# Fitting an antibody to the helices of hemerythrin

How does an antibody grip a surface with hardly any charge? This site on a hemerythrin from Nautiliaceae offers greasy side chains and a few small polar ones, spread across helices and loops. A binder has to cover the greasy parts without leaving polar groups buried and unpaired.

Every structure and binding effect here is a prediction from modelled interfaces, not a measurement.

The target: MELNQVAFEPMNEVHNREAEILEKLLQAIEHKEPLEEVYEEFVKDVENHFSFEQELMEKYNFFAKMPHKMEHDKILNELYELRNDLNNYEKMEKYFKEHFIPWLHNHIATMDTVTAGFFNMVGATTN

The starting antibody Fv: VH: EVKLLESGPGLVQPSQTLSLTCTVSGFSLTDYIVSWVRQPPGKGLEWIAAITPNGNSRYNSALKSRLSINRDTSKSQVFLKMNSLQTEDTAIYFCTRVDESMTFDYWGPGTMVTVSS VL: DIQMTQSPPSLSASLGDKVTITCQASQDLGSQVAWYQQKPGKAPRQLIRYASTLLLGTPSRFSGSGSGRDFSFSISNVASEDIASYYCLQSYNLLTFGAGTKLEIK

Backbone model:
Amino acid sequence: MELNQVAFEPMNEVHNREAEILEKLLQAIEHKEPLEEVYEEFVKDVENHFSFEQELMEKYNFFAKMPHKMEHDKILNELYELRNDLNNYEKMEKYFKEHFIPWLHNHIATMDTVTAGFFNMVGATTN
Amino acid sequence: EVKLLESGPGLVQPSQTLSLTCTVSGFSLTDYIVSWVRQPPGKGLEWIAAITPNGNSRYNSALKSRLSINRDTSKSQVFLKMNSLQTEDTAIYFCTRVDESMTFDYWGPGTMVTVSS
Amino acid sequence: DIQMTQSPPSLSASLGDKVTITCQASQDLGSQVAWYQQKPGKAPRQLIRYASTLLLGTPSRFSGSGSGRDFSFSISNVASEDIASYYCLQSYNLLTFGAGTKLEIK
């Protein structure tokens, strides 16, 4: 899975890690493997991804942090609800292929691209 | 209603320091990036400096060594200084606001600065 | 530094024509390009953001397209009030204008 680059390199590293874990999850869904472990690995990665961005947005007072966080919270709530469906491979495959992946591409190309430009403008650091 | 208004000296001599003030209203300097853009007569637009909600300063790399941007948030004012003026610095200087799309949404009317002996 | 190569530097059009202005970026910008109109003696006005999204109040005869490195701006049915200079702006990393395109009506 190939994702758009943004102007703040630490975000690209986080996005690439998420893409790798998501590919593991998609393989497990396709082969109808037990999903519990890989799904929780993926949810934890998404939580870390969103916390990373949101902590920087708070630290540097990004003026669009609330709409960005709201979109993150919506996705996390969807992932938490799907914990009830780990044996439903058709529903899981449909959610990720038709909703999550299109959302991720669009989110990176829009909100994350703008947020990365802001982080470079303010001189953001990860330390 | 968002407004930005530039003020400056008009005419300055080479080697002197330019001082410009942008007075803003309708928004807080702690919420938006404010930027300076200049335009030499008959030429295009050039971004030169920005000050961020957290007070960080960014500059066009070609001009960075001569520029300083600061602010007084309690007076809603942004200040630009440019050292070692040359005739090529003759331009209209615009104060602009950067919005959440990271593009310029509001502009002042601009102030003409002429650098001449 | 990101460079924006805008062309053409000037255009002469008849009323009712379609005109197209292009900007080429020195790197992939996603969709982080805006288009500005500047009438003589006035401050610039934003027409388009995110490469293709018209701002409220931008007439629908204006359009933008592109992503990555190649971006286009078009005016269909050119009118006399469209006499202006047009600029692309990248805001992917810092801020860079294209050199501008002066539109005249012949």

Numbering runs sequentially along each chain. Binder residues are marked VH or VL, and unmarked residues belong to the target. Each trial builds on the running best, initially the starting design.

## Trial 1: VH Tyr32 to Arg, VH Pro53 to Phe

VH Tyr32 grazes Phe63, while VH Pro53 has no steady partner. After these changes, the modelled interface is plausibly less stable. VH Arg32 still grazes Phe63, and VH Phe53 reaches Tyr60, Phe118 and Val122. The added packing doesn't explain the loss, though the proline may have helped shape its loop. Both changes are dropped.

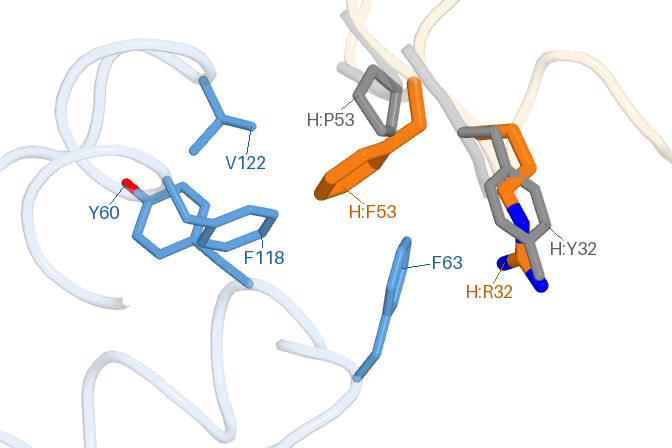
VH Pro53 to Phe and VH Tyr32 to Arg near Tyr60, Phe63, Phe118 and Val122, with the old binder laid onto the new pose (old side chains gray, new orange, target blue). Throughout, dashed lines are the polar contacts of just the one model drawn; only those that persist from model to model count as bonds in the text.

## Trial 2: VH Arg58 to His, VH Met102 to Arg

VH Arg58 hydrogen-bonds to the Asn120 backbone and lies against Met121. VH Met102 covers Phe118 and Met121. Per the model, the pair probably impairs recognition severely, and is discarded. No reliable pose emerges. Histidine may be too short for the backbone bond, and arginine would bring charge onto a greasy patch.

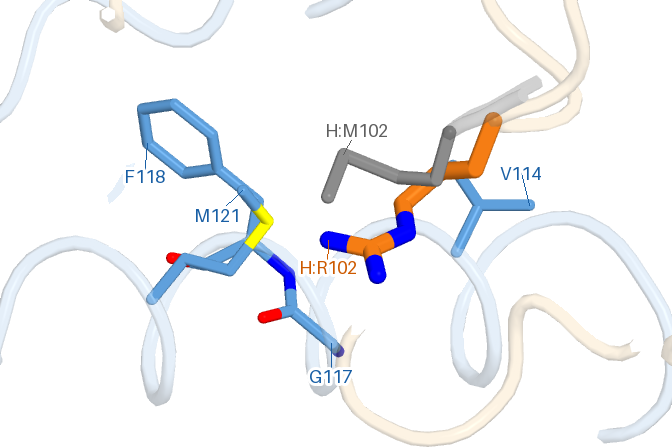
VH Met102 to Arg, with Val114, Gly117, Phe118 and Met121.

## Trial 3: VH Ser101 to Thr, VL Tyr50 to Arg

VH Ser101 brushes Val114, and VL Tyr50 rests on it. In this binder, the changes do not appreciably alter predicted binding, so the running best stays. VH Thr101 skims Val114, VL Arg50 skims Thr110 and Val114, and VH Asn56 lets go of Met121 and Val122. Neither the tyrosine's packing nor the asparagine's hold seems essential.

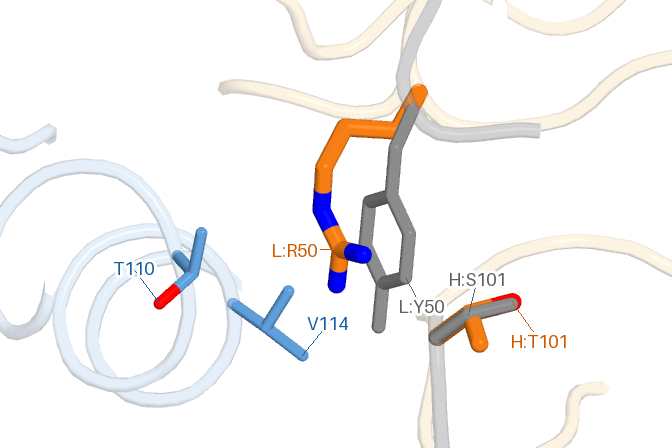
VL Tyr50 to Arg and VH Ser101 to Thr, with Thr110 and Val114.

## Trial 4: VH Thr52 to Val, VL Gln32 to Asn

VH Thr52 sits against Met121 and Val122, and VL Gln32 against Thr113. The variant is predicted to underperform the running best by a wide margin, and is dropped. Both new residues keep those partners, but VH Asn56 loses its hold and VL Tyr92 loses its bond to the Gln5 backbone. Removing a hydroxyl or shortening an amide may unsettle the neighbouring loops.

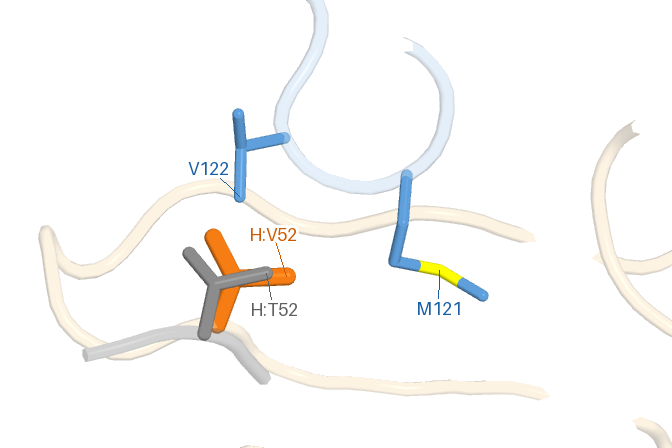
VH Thr52 to Val, with Met121 and Val122.

## Trial 5: VH Thr52 to Val, VH Met102 to Val

Both original residues touch Met121, with VH Thr52 also on Val122 and VH Met102 on Phe118. The predicted takeaway: binding deteriorates sharply, and neither change stays. VH Val102 adds Gly117, but VH Val52 slips off Met121 and VH Asn56 again detaches. Valine at VH position 52 is the common suspect in this trial and the previous one, though it never appears alone.

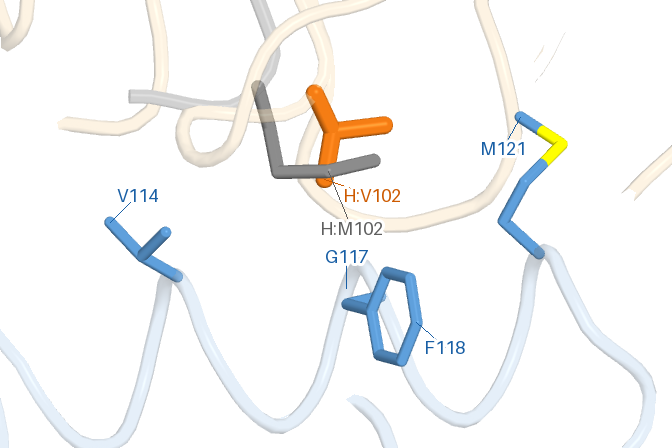
VH Met102 to Val, with Val114, Gly117, Phe118 and Met121.

## Trial 6: VH Asp99 to Phe, VH Ser101 to Tyr

VH Asp99 only grazes Phe63, as VH Ser101 does Val114. For this variant, predicted affinity rises, making it the running best. VH Phe99 settles against Phe63, VH Met102 joins it, and VL Tyr50 gains Thr110. VH Tyr101 remains peripheral. An aromatic ring likely suits Phe63 better than a carboxylate does, although the two changes share the credit.

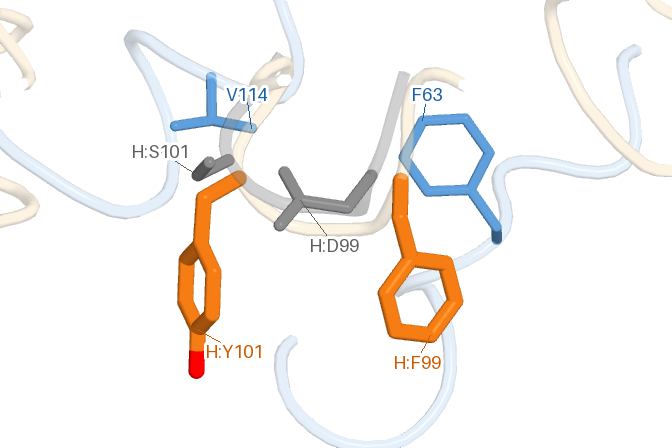
VH Asp99 to Phe and VH Ser101 to Tyr, with Phe63 and Val114.

## Trial 7: VH Thr52 to Ser, VL Leu29 to Ala

VH Thr52 lies on Met121 and Val122, while VL Leu29 brushes Thr113. The modelled interface after these changes is plausibly far less stable, so both go. VH Ser52 keeps only Val122, and VL Ala29 has no steady contact. Bonds from VH Asp31 to Asn61 and from VH Asn54 to the Val122 backbone disappear. Threonine's methyl may matter alongside its hydroxyl, or the leucine may support its own loop.

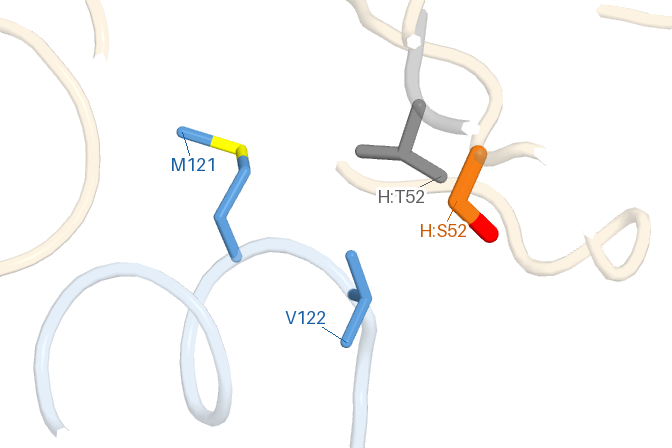
VH Thr52 to Ser, with Met121 and Val122.

## Trial 8: VH Ile33 to Phe, VH Ala50 to Val

VH Ile33 spans Phe63 and Phe118, and VH Ala50 lies just within reach of Met121. Per the model, the pair probably damages recognition badly, and is set aside. VH Phe33 trades Phe63 for Met121 and Val122, while VH Val50 still skims Met121. VH Thr52 loses Met121, and the VH Asp31 and VH Asn54 bonds break. The extra bulk may crowd an already filled region.

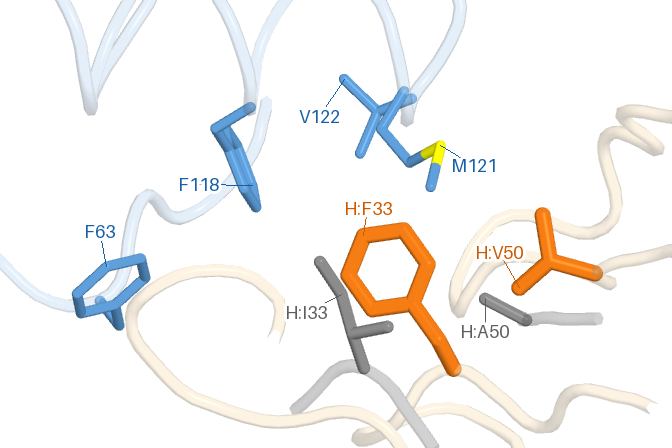
VH Ile33 to Phe and VH Ala50 to Val, with Phe63, Phe118, Met121 and Val122.

## Trial 9: VL Gln32 to Phe, VL Tyr50 to Leu

VL Gln32 meets Thr113, and VL Tyr50 covers Thr110 and Val114. In this binder, the changes greatly reduce predicted binding and are not kept. The model cannot place the variant with confidence. Since VL position 50 tolerated arginine, suspicion leans toward the rigid ring at VL position 32, which may not fit against the helix.

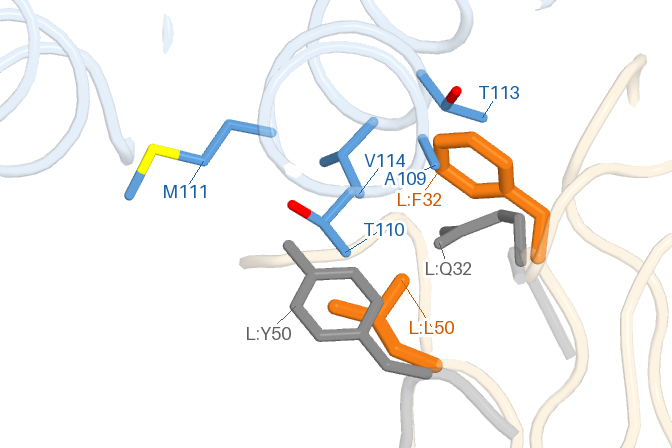
VL Gln32 to Phe and VL Tyr50 to Leu, laid onto the earlier design's pose, with Ala109, Thr110, Met111, Thr113 and Val114.

## Trial 10: VH Asn56 to Arg, VL Gly30 to Leu

VH Asn56 bonds to the Met121 backbone and touches Val122, while VL Gly30 grazes Asn4. The variant is predicted to perform about like the running best, which stays. VH Arg56 gives up the bond and lies along Val122 and Gly123. VL Leu30 reaches Asn4 and Thr113, VL Tyr92 gains a bond to the Ala7 backbone, and VH Ile33 leaves Phe63. Gains and losses plausibly cancel.

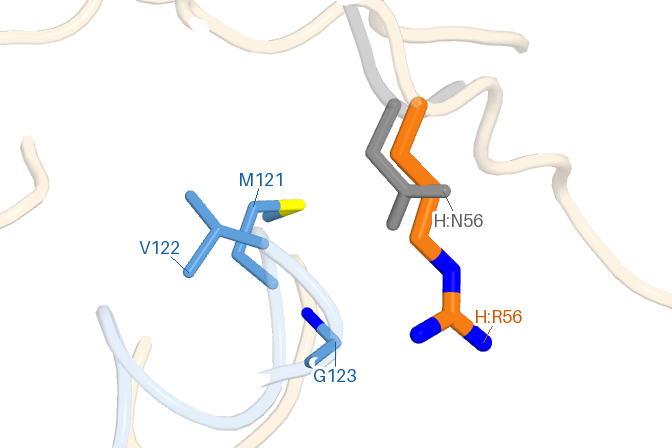
VH Asn56 to Arg, with Met121, Val122 and Gly123.

## Trial 11: VH Ala50 to Ser, VH Tyr101 to Gln, VL Tyr50 to Glu

VH Ala50 skims Met121, VH Tyr101 skims Val114, and VL Tyr50 rests on Thr110 and Val114. The takeaway from the model: binding deteriorates steeply, and all three are dropped. There is no trustworthy pose to inspect. Each change puts a more polar group beside a nonpolar surface, and the glutamate may be especially costly to strip of water.

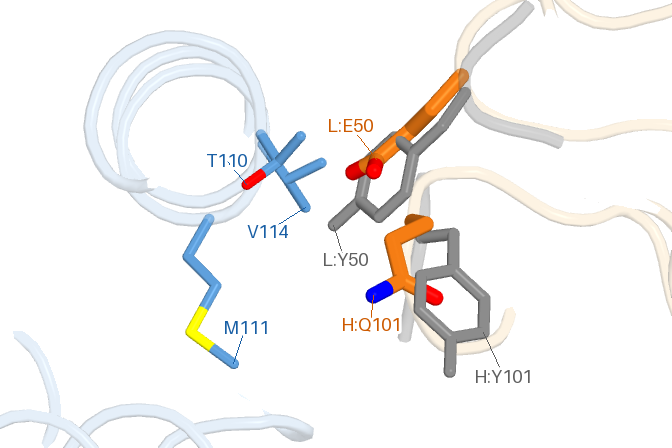
VL Tyr50 to Glu and VH Tyr101 to Gln, laid onto the earlier design's pose, with Thr110, Met111 and Val114.

## Trial 12: VL Leu55 to Met, VL Asn93 to Phe

VL Leu55 has no steady target contact. VL Asn93 touches Ala7 and hydrogen-bonds to Asn120. Predicted affinity rises, and this variant becomes the running best. VL Phe93 lies against Ala7 and Asn120, while VL Met55 stays out of contact. Met121 gains VH Ile33 but loses VH Met102, VL Leu94 and VL Leu95. The ring is the likelier contributor, its broad face perhaps worth more than an exposed hydrogen bond.

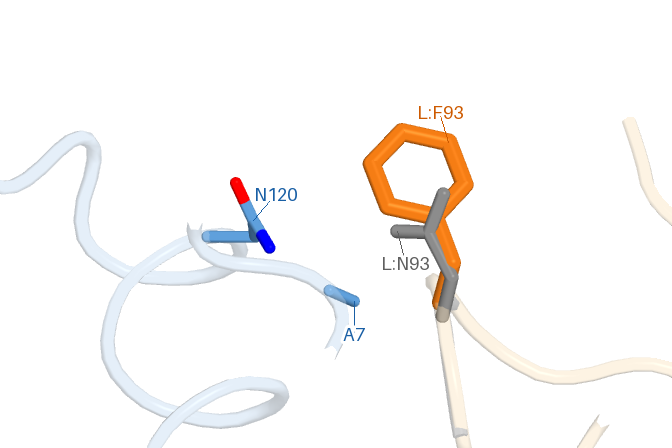
VL Asn93 to Phe, with Ala7 and Asn120.

## Trial 13: VH Asn56 to Arg, VL Gly30 to Val, VL Tyr50 to Leu

VH Asn56 holds the Met121 backbone and Val122, VL Gly30 brushes Asn4, and VL Tyr50 covers Thr110 and Val114. The modelled interface after these changes is plausibly more stable, so all three carry forward. VL Val30 nestles against Asn4 and Ala109, VL Leu50 keeps Thr110, and VH Arg56 makes only glancing contact.

New backbone bonds run from VL Ser31 to Ala109 and from VH Arg58 to Met121, though VH Thr30 loses its bond to Asn61. Valine may help seat its loop, but no change is isolated. Leucine's presence here strengthens the suspicion of VL Phe32 in trial 9.

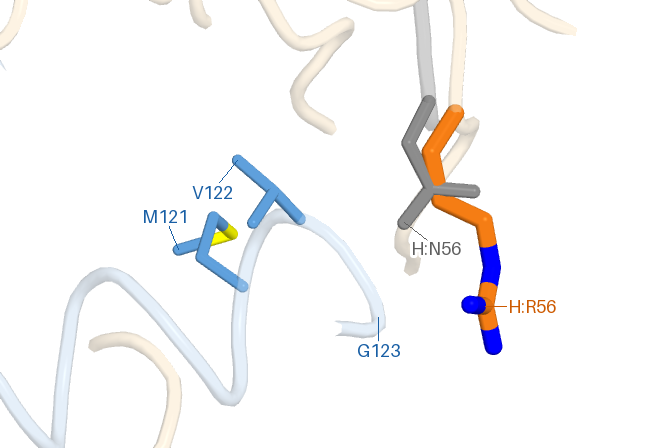
VH Asn56 to Arg, with Met121, Val122 and Gly123.

## Trial 14: VH Ile33 to Gly, VH Phe99 to Tyr

VH Ile33 now lies on Phe118 and Met121, and VH Phe99 on Phe63. Per the model, the pair probably impairs recognition drastically, and is discarded. No dependable pose remains. Glycine would leave a cavity over the greasy patch, and tyrosine's hydroxyl may lack a partner.

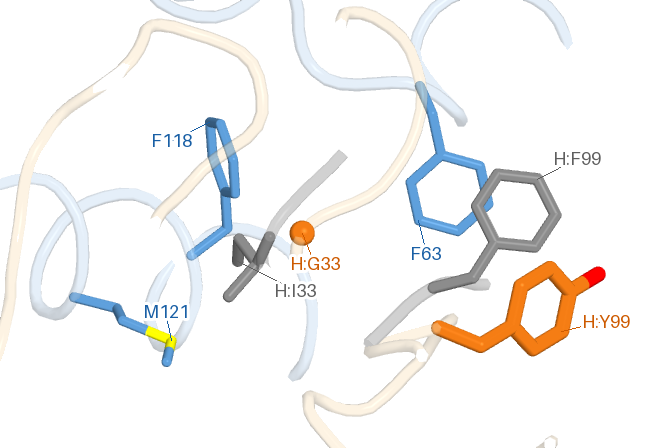
VH Ile33 to Gly and VH Phe99 to Tyr, with Phe63, Phe118 and Met121.

## Trial 15: VH Asn54 to Arg, VH Tyr101 to Thr, VL Gln32 to Leu

VH Asn54 bonds to the Val122 backbone, VH Tyr101 grazes Phe63 and Val114, and VL Gln32 sits on Thr113. In this binder, the changes strongly reduce predicted binding, so none stays. VH Arg54 abandons the bond and drifts near Lys59, a like charge. VH Thr101 and VL Leu32 both press on Val114, which VH Met102 leaves. The new packing apparently cannot repay the lost bond or the missing glutamine.

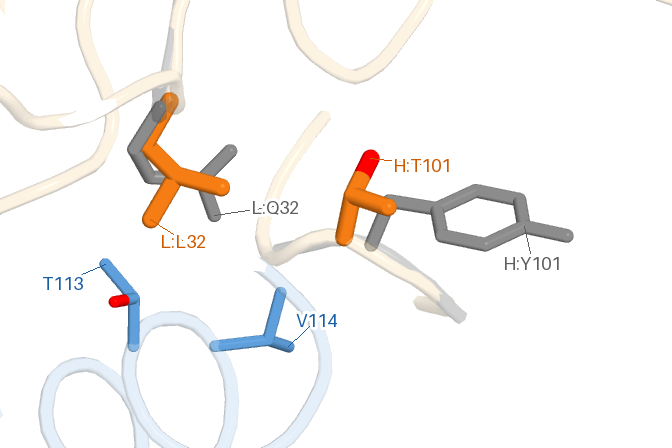
VL Gln32 to Leu and VH Tyr101 to Thr, with Thr113 and Val114.

## Trial 16: VH Tyr101 to Ser, VL Val30 to Gly, VL Phe93 to Asn

VH Tyr101 skims Phe63 and Val114, VL Val30 meets Asn4 and Ala109, and VL Phe93 covers Asn120. The binder bearing these reversions is predicted to underperform the running best, and is dropped. All three restored residues make only faint contact, and the VL Ser31 bond to Ala109 vanishes. That fits a role for valine in seating the loop.

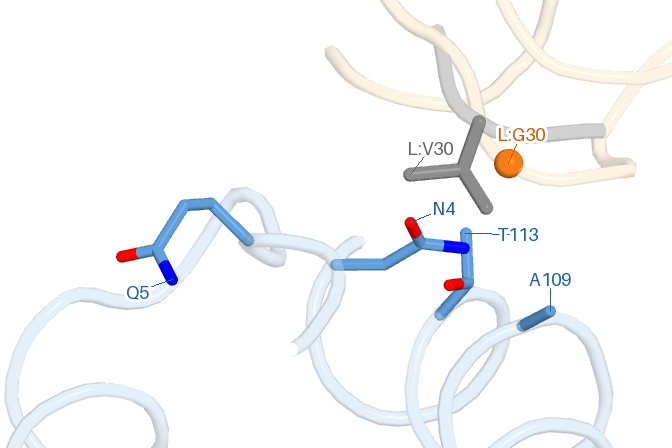
VL Val30 to Gly, with Asn4, Gln5, Ala109 and Thr113.

## Trial 17: VH Tyr101 to Ser, VL Val30 to Leu, VL Phe93 to Arg

Again VH Tyr101 starts near Phe63 and Val114, VL Val30 on Asn4 and Ala109, and VL Phe93 on Asn120. The predicted takeaway: binding deteriorates, and the running best stays. VL Leu30 spreads onto Ile108 and Thr113, VL Arg93 keeps Asn120, and VH Ser101 skims Val114. The contacts don't explain the decline. As in trial 16, both aromatic rings are gone, so either may matter.

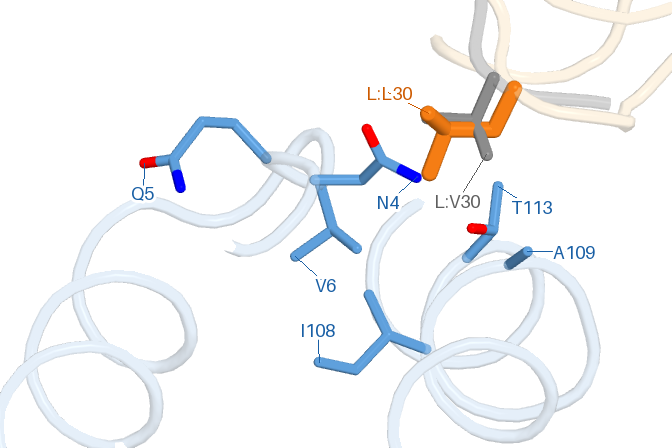
VL Val30 to Leu, with Asn4, Gln5, Val6, Ile108, Ala109 and Thr113.

## The resulting design

The overall best comes from trial 13. It carries VH Arg56, VH Phe99, VH Tyr101, VL Val30, VL Leu50, VL Met55 and VL Phe93. Its modelled interface is confident, and it is predicted to bind far better than the starting design.

The final sequence: VH: EVKLLESGPGLVQPSQTLSLTCTVSGFSLTDYIVSWVRQPPGKGLEWIAAITPNGRSRYNSALKSRLSINRDTSKSQVFLKMNSLQTEDTAIYFCTRVFEYMTFDYWGPGTMVTVSS VL: DIQMTQSPPSLSASLGDKVTITCQASQDLVSQVAWYQQKPGKAPRQLIRLASTLMLGTPSRFSGSGSGRDFSFSISNVASEDIASYYCLQSYFLLTFGAGTKLEIK

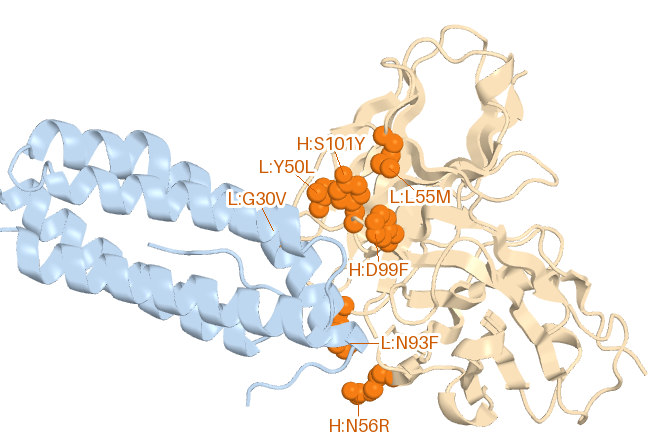
The whole final complex, target pale blue and binder pale orange, with side chains that differ from the start as orange spheres.

## What this target wants

The predictions favor well-fitted nonpolar cover over Phe63, Phe118 and Met121. That means an aromatic ring at VH Phe99, a medium branched chain at VH Ile33 and a flexible one at VH Met102, with VL Leu94 and VL Leu95 flanking Met121. Toward the edges, they favor a compact hydrophobe at VL Val30, a ring over Asn120 at VL Phe93, and keeping VH Tyr101 despite its light contact.

Polar groups serve mainly to grip backbone: VH Arg58 at Asn120 and Met121, VH Asn54 at Val122, VL Ser31 at Ala109, and VL Tyr92 along Gln5 to Ala7. VH Asp31 adds a bond to Asn61.

Since changes always came in groups, the cautions are inferences. The predictions argue for leaving VH Thr52 and VL Gln32 alone, as every variant replacing either fared far worse. They also discourage charge on the greasy patch, crowding or hollowing out VH position 33, and trading the VH Asn54 bond for extra packing. VH position 56 and VL position 50 look more forgiving, though glutamate at the latter is suspect.